Engineer: The target is a Sublancin immunity protein SunI-like PH domain-containing protein from Oceanobacillus: MFDVKVIKEEDKIVIKWQLQKIKIPISEIMDVTNDESYAGEDKTANRIGYPYGTTDRIHIKTIKSNYIIYTSIGSVKEKILAFIENQH

The starting binder is an antibody Fv: VH: QVQLVQSGAEVKKPGASVKVSCKASGYTFIDYNIHWVRQAPGQGLEWMGRINPEDGTTKYAPRLQDRVTMTRDTSTSTVYMELSSLRSEDTAVYYCARLADGLDDGYFIFAYWGQGTTVTVSS VL: DVVMTQSPLSLPVTLGQPASISCKSSQSVSPGIIYNTLNWFQQRPGQSPRRLIYKISNRASGVPDRFSGSGSGTDFTLKISRVEAEDVGVYYCMQRLRGLYTFGQGTRLEIK

A model of the two together, with the target as the first chain:
């Protein structure tokens, strides 16, 4: 099935799923975790991806909004951290 | 298993250059930056820089940026660090290193290290 | 430029006693993953460094719970609640700030 796609666009992480698109400025990111119980308790988070049967729940805390990314693609979390590492 | 294997020891004279290799295996090479960290005898660790193997872009420590060059060969999953205009104070063990596997064990912390390459600069 | 200052530089400790290592940064560790992080490494004799603590207080995988990290702003502390023989080595703090990595000078922990 169609999973999320994660790319870098200038200074933003862009997450696409079906018709959904989220842009997250890297400079606004406070923390990134992969914790199913913690991520499931953040009722205010913007959610993207299919929540059932996926292996990862990536919670991104920012100064404005929080996000939860549901994915079974193991490289998504590595891509997110690599994009942050490569940002000047 | 993630593995970083470095080239062998080098002995150089002042003013020469040295090129150390770091061959990566056990993961998707282009997905992670490779960092270089050196340690002079009896001294602490000094970060030298990193390379993004996907596009070859680099970031160097300001102290070394005029003398260090990092390159990669994606066909062999190998990164190279070249240090020019060598001085006796460049005598050190040189490590390549990679960050942890995303979120599971921290980020921006070096989890995988090469075995080290001793570079000796003497007249 | 970030300057990381550790104290003490040499720390002889009796087995079973606590140890405390201080790290001070010339640049405040502020919230924000891109701006900076504060980490600790252990280097045992003859070995490559190994990860110990990330994001000030989180233990890396396989690190015993006798190790703890704390601090904020510019002042940080690594504590070992009960020193064991395997803890001999050099301990480094490291700050990542805007993609640059700076280590402290190291603290050599030895058993008396």
């Amino acid at each position: 099935m169609f999973d999320v796609k994660v790319i870098k666009e200038e200074d933003k992480i862009v997450i696409k799923w079906q018709l959904q698109k989220i842009k997250i400025p890297i400079s606004e990111i406070m923390d990134v975790t992969n914790d199913e119980s913690y991520a499931g308790e953040d009722k205010t988070a913007n959610r993207i991806g299919y929540p059932y049967g996926t292996t990862d729940r990536i919670h991104i805390k920012t100064i404005k909004s929080n996000y939860i990314i549901y994915t079974s693609i193991g490289s998504v979390k590595e891509k997110i951290l690599a994009f942050i590492e490569n940002q000047h | 298993q993630v593995q970083l294997v470095q080239s062998g020891a080098e002995v150089k004279k002042p003013g020469a250059s040295v090129k150390v290799s770091c061959k990566a295996s056990g993961y998707t090479f282009i997905d992670y930056n490779i960092h270089w960290v050196r340690q002079a005898p009896g001294q602490g660790l000094e970060w030298m820089g990193r390379i993004n193997p996907e596009d070859g872009t680099t970031k160097y420590a300001p102290r070394l940026q005029d003398r260090v060059t990092m390159t990669r060969d994606t066909s062999t999953s190998t990164v190279y660090m070249e240090l020019s205009s060598l001085r006796s104070e460049d005598t050190a063990v040189y490590y390549c290193a990679r960050l942890a596997d995303g979120l599971d064990d921290g980020y921006f912390i070096f989890a995988y290290w090469g075995q080290g390459t001793t570079v000796t600069v003497s007249s | 430029d970030v300057v990381m200052t550790q104290s003490p530089l040499s720390l002889p400790v009796t087995l079973g006693q606590p140890a405390s290592i201080s790290c001070k940064s010339s640049q405040s560790v502020s919230p924000g993953i891109i701006y900076n992080t504060l980490n600790w490494f252990q280097q045992r004799p003859g070995q490559s460094p190994r990860r110990l603590i990330y994001k000030i207080s989180n233990r890396a995988s396989g690190v015993p719970d006798r190790f703890s990290g704390s601090g904020s702003g510019t002042d940080f502390t690594l504590k070992i609640s009960r020193v064991e023989a395997e803890d001999v080595g050099v301990y480094y703090c490291m700050q990542r700030l805007r993609g640059l990595y700076t280590f402290g000078q190291g603290t050599r922990l030895e058993i008396k």

Where do they meet?

Analyst: All structures and outcomes here are computed predictions, presumably fair guesses but not measured results. Numbering runs sequentially along each chain; binder residues are marked heavy or light, and the rest are the target's.

The heavy chain covers the helix from K77 to N86, where E85 takes hydrogen bonds from heavy H35 and light Y101 and a salt bridge from light R96. Light CDR1 lies along S27 to M30, while light K55 and heavy Y107 hold the strand residue D31.

Engineer: How does the first trial, heavy L103→N + light Y35→H, fare?

Analyst: It is far superior by the score and becomes the current lead. Heavy L103 packs against V32, T33, N34, K77 and L81, whereas asparagine only grazes the target. Light 35 moves its packing and its hydrogen bond to the target backbone from S27 to I26. Heavy N52, G102 and F108 gain contacts with N86, K77 and L81, respectively. Neither mutation can be credited alone.

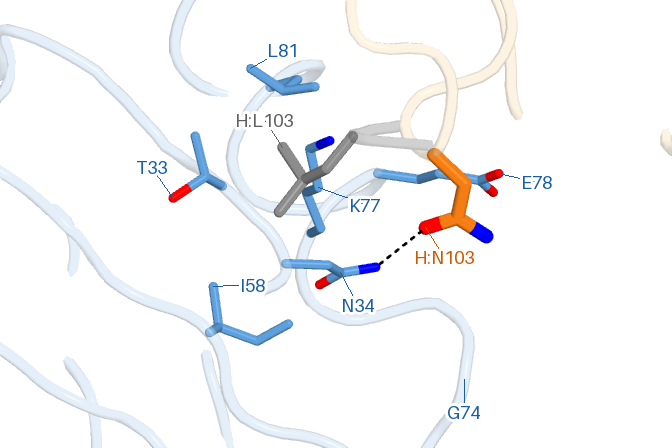
Heavy L103→N near N34, K77 and L81, with the old side chain gray, the new one orange and target residues blue. These views use one predicted model apiece and draw its polar contacts as dashes; some don't hold up in repeat predictions, and the text doesn't count them.

Engineer: With both carried forward, what about heavy N33→R in CDR1?

Analyst: That is far inferior to the current lead. The hydrogen bond to N86 gives way to packing against A82 and E85. Heavy R50 picks up N86, but heavy N52 and L99 lose their packing, suggesting that arginine crowds its neighbours.

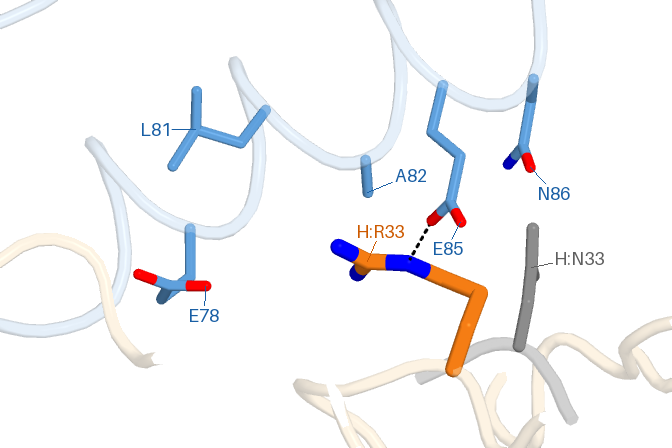
Heavy N33→R beside A82, E85 and N86.

Engineer: And light Y101→N in CDR3?

Analyst: By the score, it is inferior. Asparagine is probably too short to keep tyrosine's hydrogen bond to E85, and new contacts with H88 from heavy K59 and light H35 do not compensate.

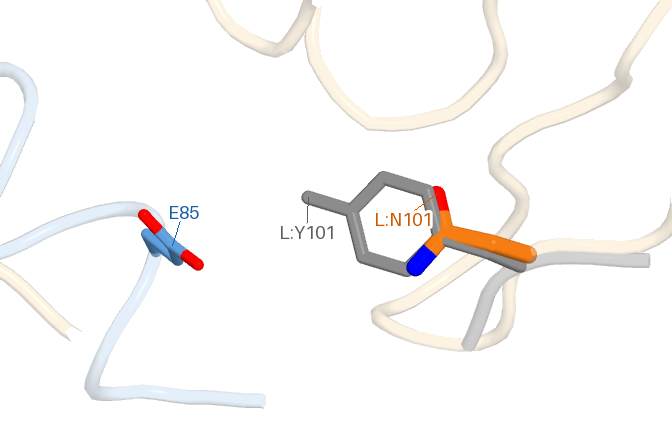
Light Y101→N with E85.

Engineer: What does light H35→F do?

Analyst: It makes the design far inferior. Phenylalanine lacks the ring nitrogens that let histidine hydrogen-bond to the I26 backbone. That may be the cause, but the variant cannot be placed reliably on the target.

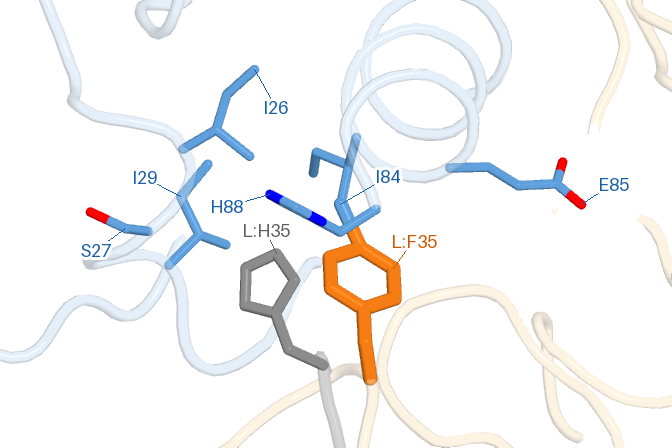
Light H35→F near I26, S27 and I29.

Engineer: What about the other chain's histidine, heavy H35→R?

Analyst: The score rates it far inferior, although the hydrogen bond to E85 becomes a salt bridge and heavy R50 gains contacts with N86. The contacts do not explain this; perhaps arginine is too bulky here.

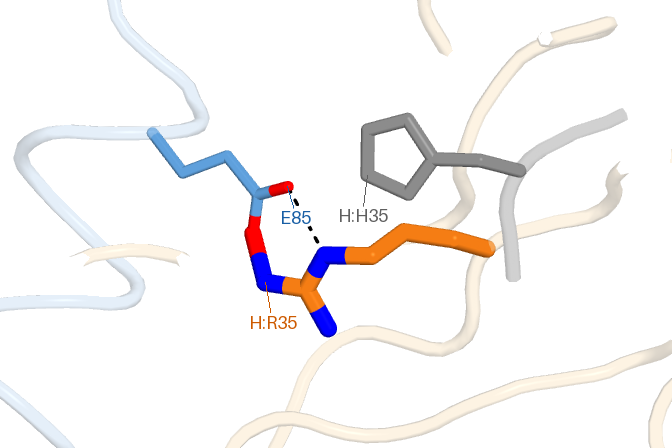
Heavy H35→R with E85.

Engineer: How about light K55→Y in CDR2?

Analyst: Also far inferior. The salt bridge with D31 disappears, and tyrosine finds no lasting partner. This acidic spot on the strand appears to want a positive charge opposite it.

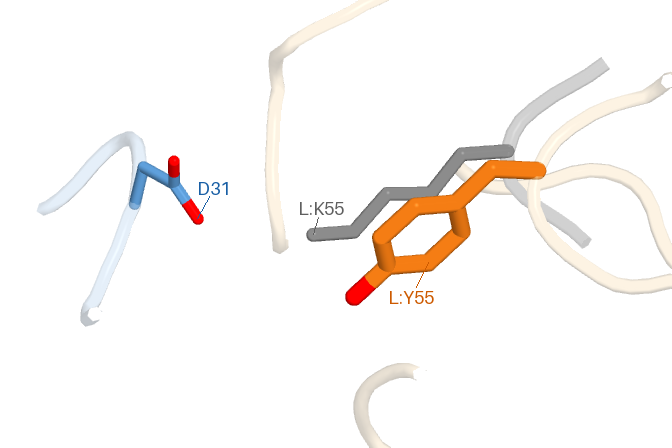
Light K55→Y with D31.

Engineer: What happens with heavy G102→D in CDR3?

Analyst: It comes out inferior. Glycine's backbone hydrogen-bonds to K77, while aspartate merely brushes E78, and heavy F108 loses its packing against L81. An acid is plausibly a poor neighbour for E78.

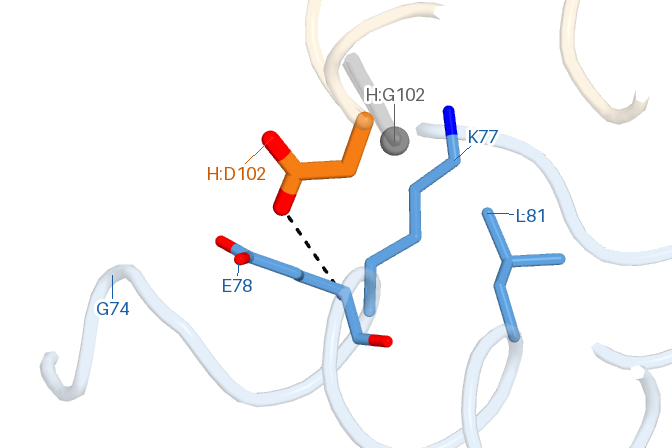
Heavy G102→D near K77, E78 and L81.

Engineer: And heavy N52→Q + light I34→M?

Analyst: The pair is inferior by the score. Heavy 52, in CDR2, trades packing against N86 for a hydrogen bond. In the current lead, light I34 rests on I29 and M30 and pairs backbones with M30; methionine pairs with I29 instead and also reaches D31 and I84. Despite further gains nearby, light H35 lets go of I26 and heavy Y32 loses a hydrogen bond to E78. Light CDR1 may have slipped, but either mutation could be responsible.

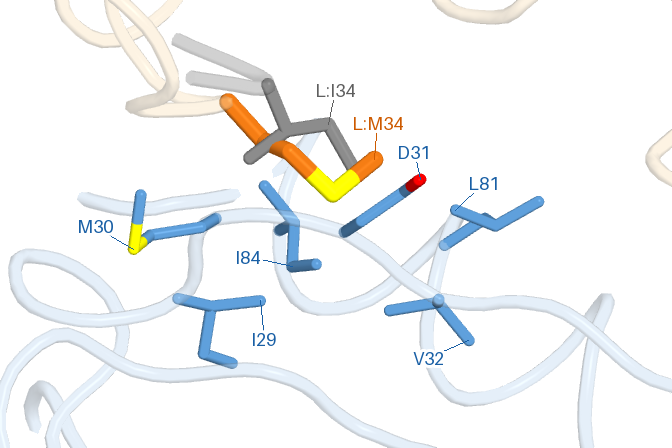
Light I34→M among I29, M30, D31 and I84.

Engineer: How does heavy F108→Y in CDR3 compare?

Analyst: It is far inferior, with no trustworthy pose to inspect. Phenylalanine lies against L81, I84 and E85, and an added hydroxyl may fit badly in that largely hydrophobic spot.

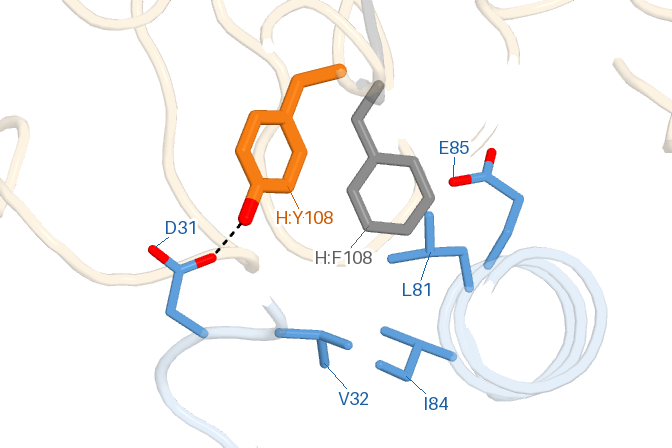
Heavy F108→Y near L81, I84 and E85.

Engineer: What about heavy R50→S in CDR2?

Analyst: The result is inferior. Arginine only skims E85, N86 and Q87, and serine skims just N86. Heavy H35 and K59 gain contacts, but heavy N52 and L99 lose their packing, so the arginine may help position its neighbours.

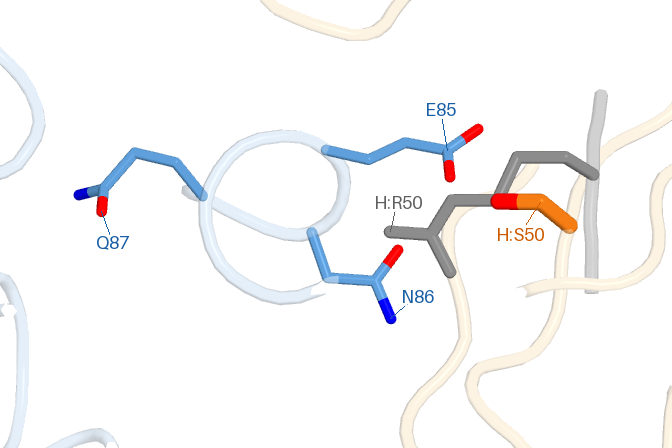
Heavy R50→S beside E85, N86 and Q87.

Engineer: And heavy G102→D + light H35→I?

Analyst: Together they are far inferior. Aspartate keeps the backbone bond to K77 this time, but sits close to the like charge of E78. Isoleucine rests on S27 without histidine's bond to I26, and light I34 switches its backbone pairing from M30 to I29. Since the aspartate alone costs less, replacing histidine probably adds to the damage.

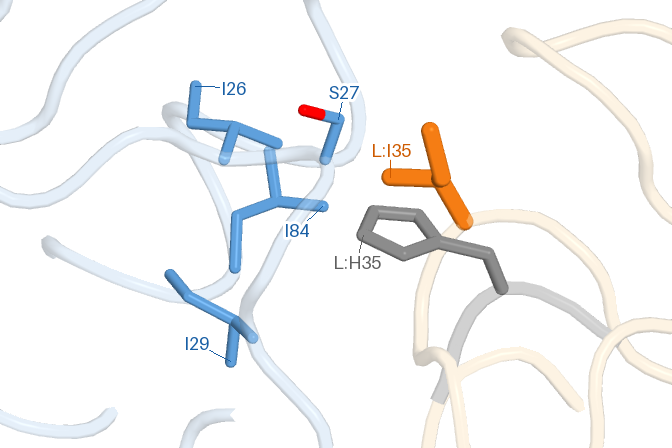
Light H35→I near I26, S27 and I29.

Engineer: What does heavy R50→Y give?

Analyst: A far inferior design by the score. Its placement is too uncertain to say what replaces arginine's glancing contacts. As with serine, support for neighbouring residues may be lost.

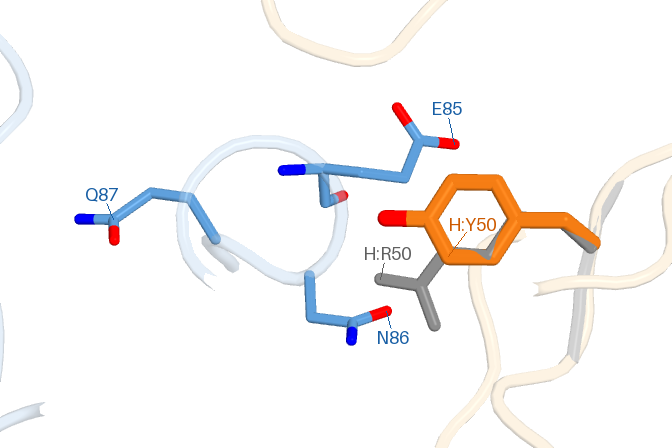
Heavy R50→Y near E85, N86 and Q87, with the variant laid onto the earlier design's pose.

Engineer: How about light G32→V in CDR1?

Analyst: It scores about level, so the current lead stays. Valine packs against M30, which glycine hardly reaches, but the extra contact brings no clear predicted benefit.

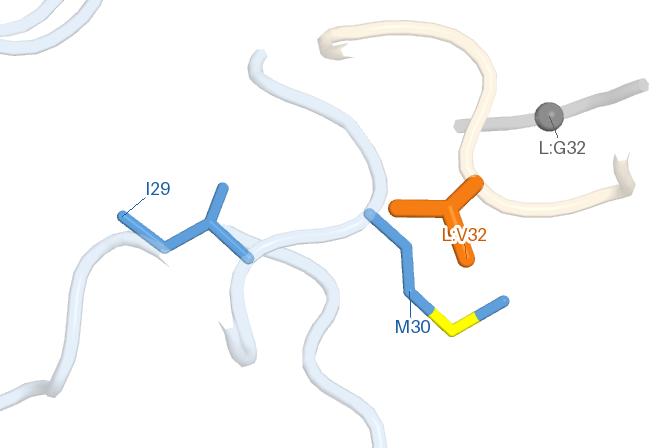
Light G32→V beside I29 and M30, with the old binder laid onto the new pose.

Engineer: And heavy L99→Y in CDR3?

Analyst: That one is far inferior. Leucine sits against E85, whereas tyrosine only grazes A82, and the binder shifts on the target. The ring is probably too large for the space.

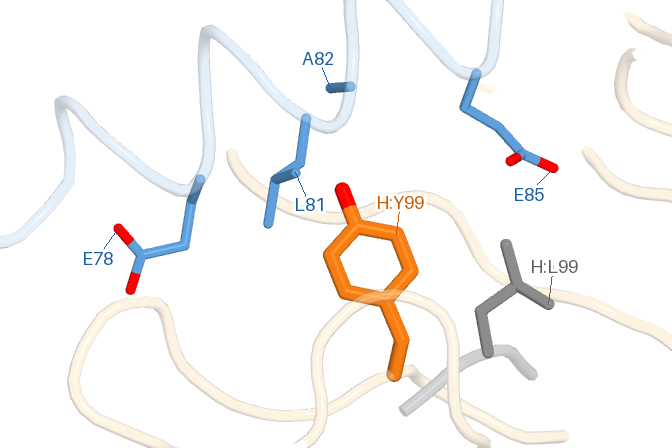
Heavy L99→Y near A82 and E85.

Engineer: What about heavy Y107→L in the same loop?

Analyst: By the score, far inferior. Leucine keeps the packing against L81 but loses both the K77 contact and the hydrogen bond to D31. Tyrosine seems suited to spanning helix and strand, with its ring on one and its hydroxyl toward the other.

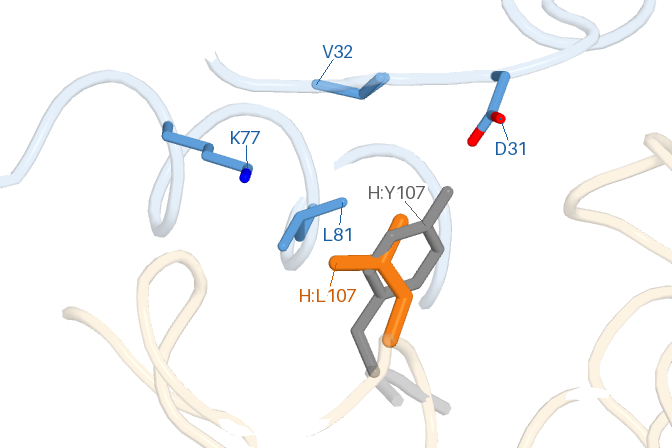
Heavy Y107→L with D31, K77 and L81.

Engineer: How does heavy G102→Y fare?

Analyst: It is superior and becomes the current lead. The backbone bond to K77 goes, as does the bond from heavy Y32 to E78, but the new ring lies across E78, L81 and A82. It likely helps by covering helix surface that glycine cannot, without aspartate's negative charge.

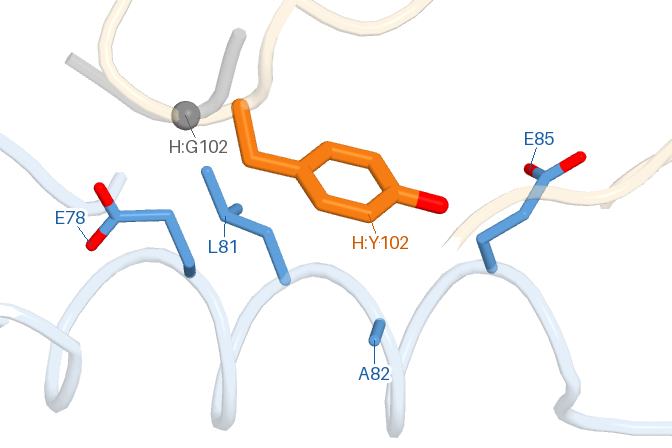
Heavy G102→Y beside E78, L81, A82 and E85.

Engineer: On that background, what about light I33→N in CDR1?

Analyst: This is superior by the score and is kept. Isoleucine, well packed in the starting design, by now only brushes M30, while asparagine packs against it. Heavy Y102 gains a hydrogen bond to E85, heavy N33 packs against E85, and light I34 trades I29 for I84. Light R96 loses its salt bridge with E85, and heavy Y107 its K77 contact. The benefit may come from this wider resettling.

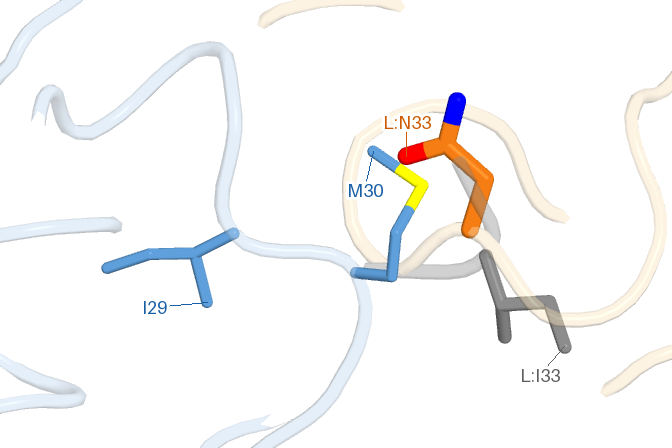
Light I33→N beside I29 and M30.

Engineer: Which design ranks highest overall?

Analyst: The one carrying heavy G102→Y + heavy L103→N + light I33→N + light Y35→H. It is far superior to the start by the score, and its interface is predicted with confidence.

Its sequence is: VH: QVQLVQSGAEVKKPGASVKVSCKASGYTFIDYNIHWVRQAPGQGLEWMGRINPEDGTTKYAPRLQDRVTMTRDTSTSTVYMELSSLRSEDTAVYYCARLADYNDDGYFIFAYWGQGTTVTVSS VL: DVVMTQSPLSLPVTLGQPASISCKSSQSVSPGNIHNTLNWFQQRPGQSPRRLIYKISNRASGVPDRFSGSGSGTDFTLKISRVEAEDVGVYYCMQRLRGLYTFGQGTRLEIK

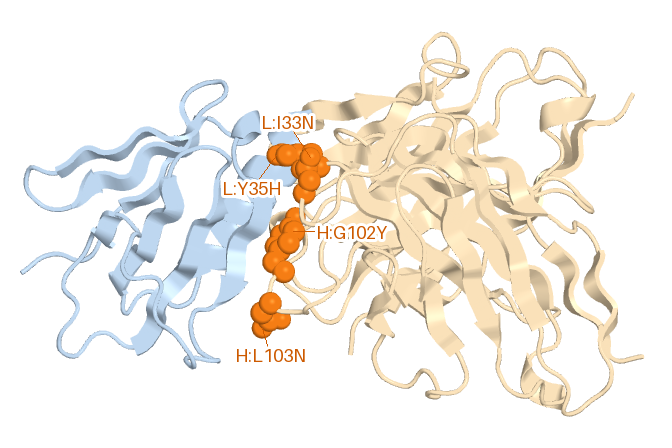
The whole final complex, with the target pale blue, the binder pale orange and side chains that differ from the start as orange spheres.

Engineer: So what does this target want from a binder?

Analyst: On the helix, the predictions favor aromatic cover around L81: tyrosine at heavy 102 and 107, and phenylalanine at heavy 108. Around E85 and N86 they prefer the modestly sized heavy N33, H35 and L99, with heavy R50 and light Y101 retained nearby. D31 wants the charge of light K55 and a hydrogen bond from heavy Y107. In light CDR1, they favor H35 and I34 hydrogen-bonding to the target backbone, with N33 against the target's M30.

They disfavor arginine at heavy 33 or 35, tyrosine at heavy 50, 99 or 108, an acid facing E78, and purely hydrophobic side chains at light 35. An added contact, even a salt bridge, does not by itself mean stronger predicted binding.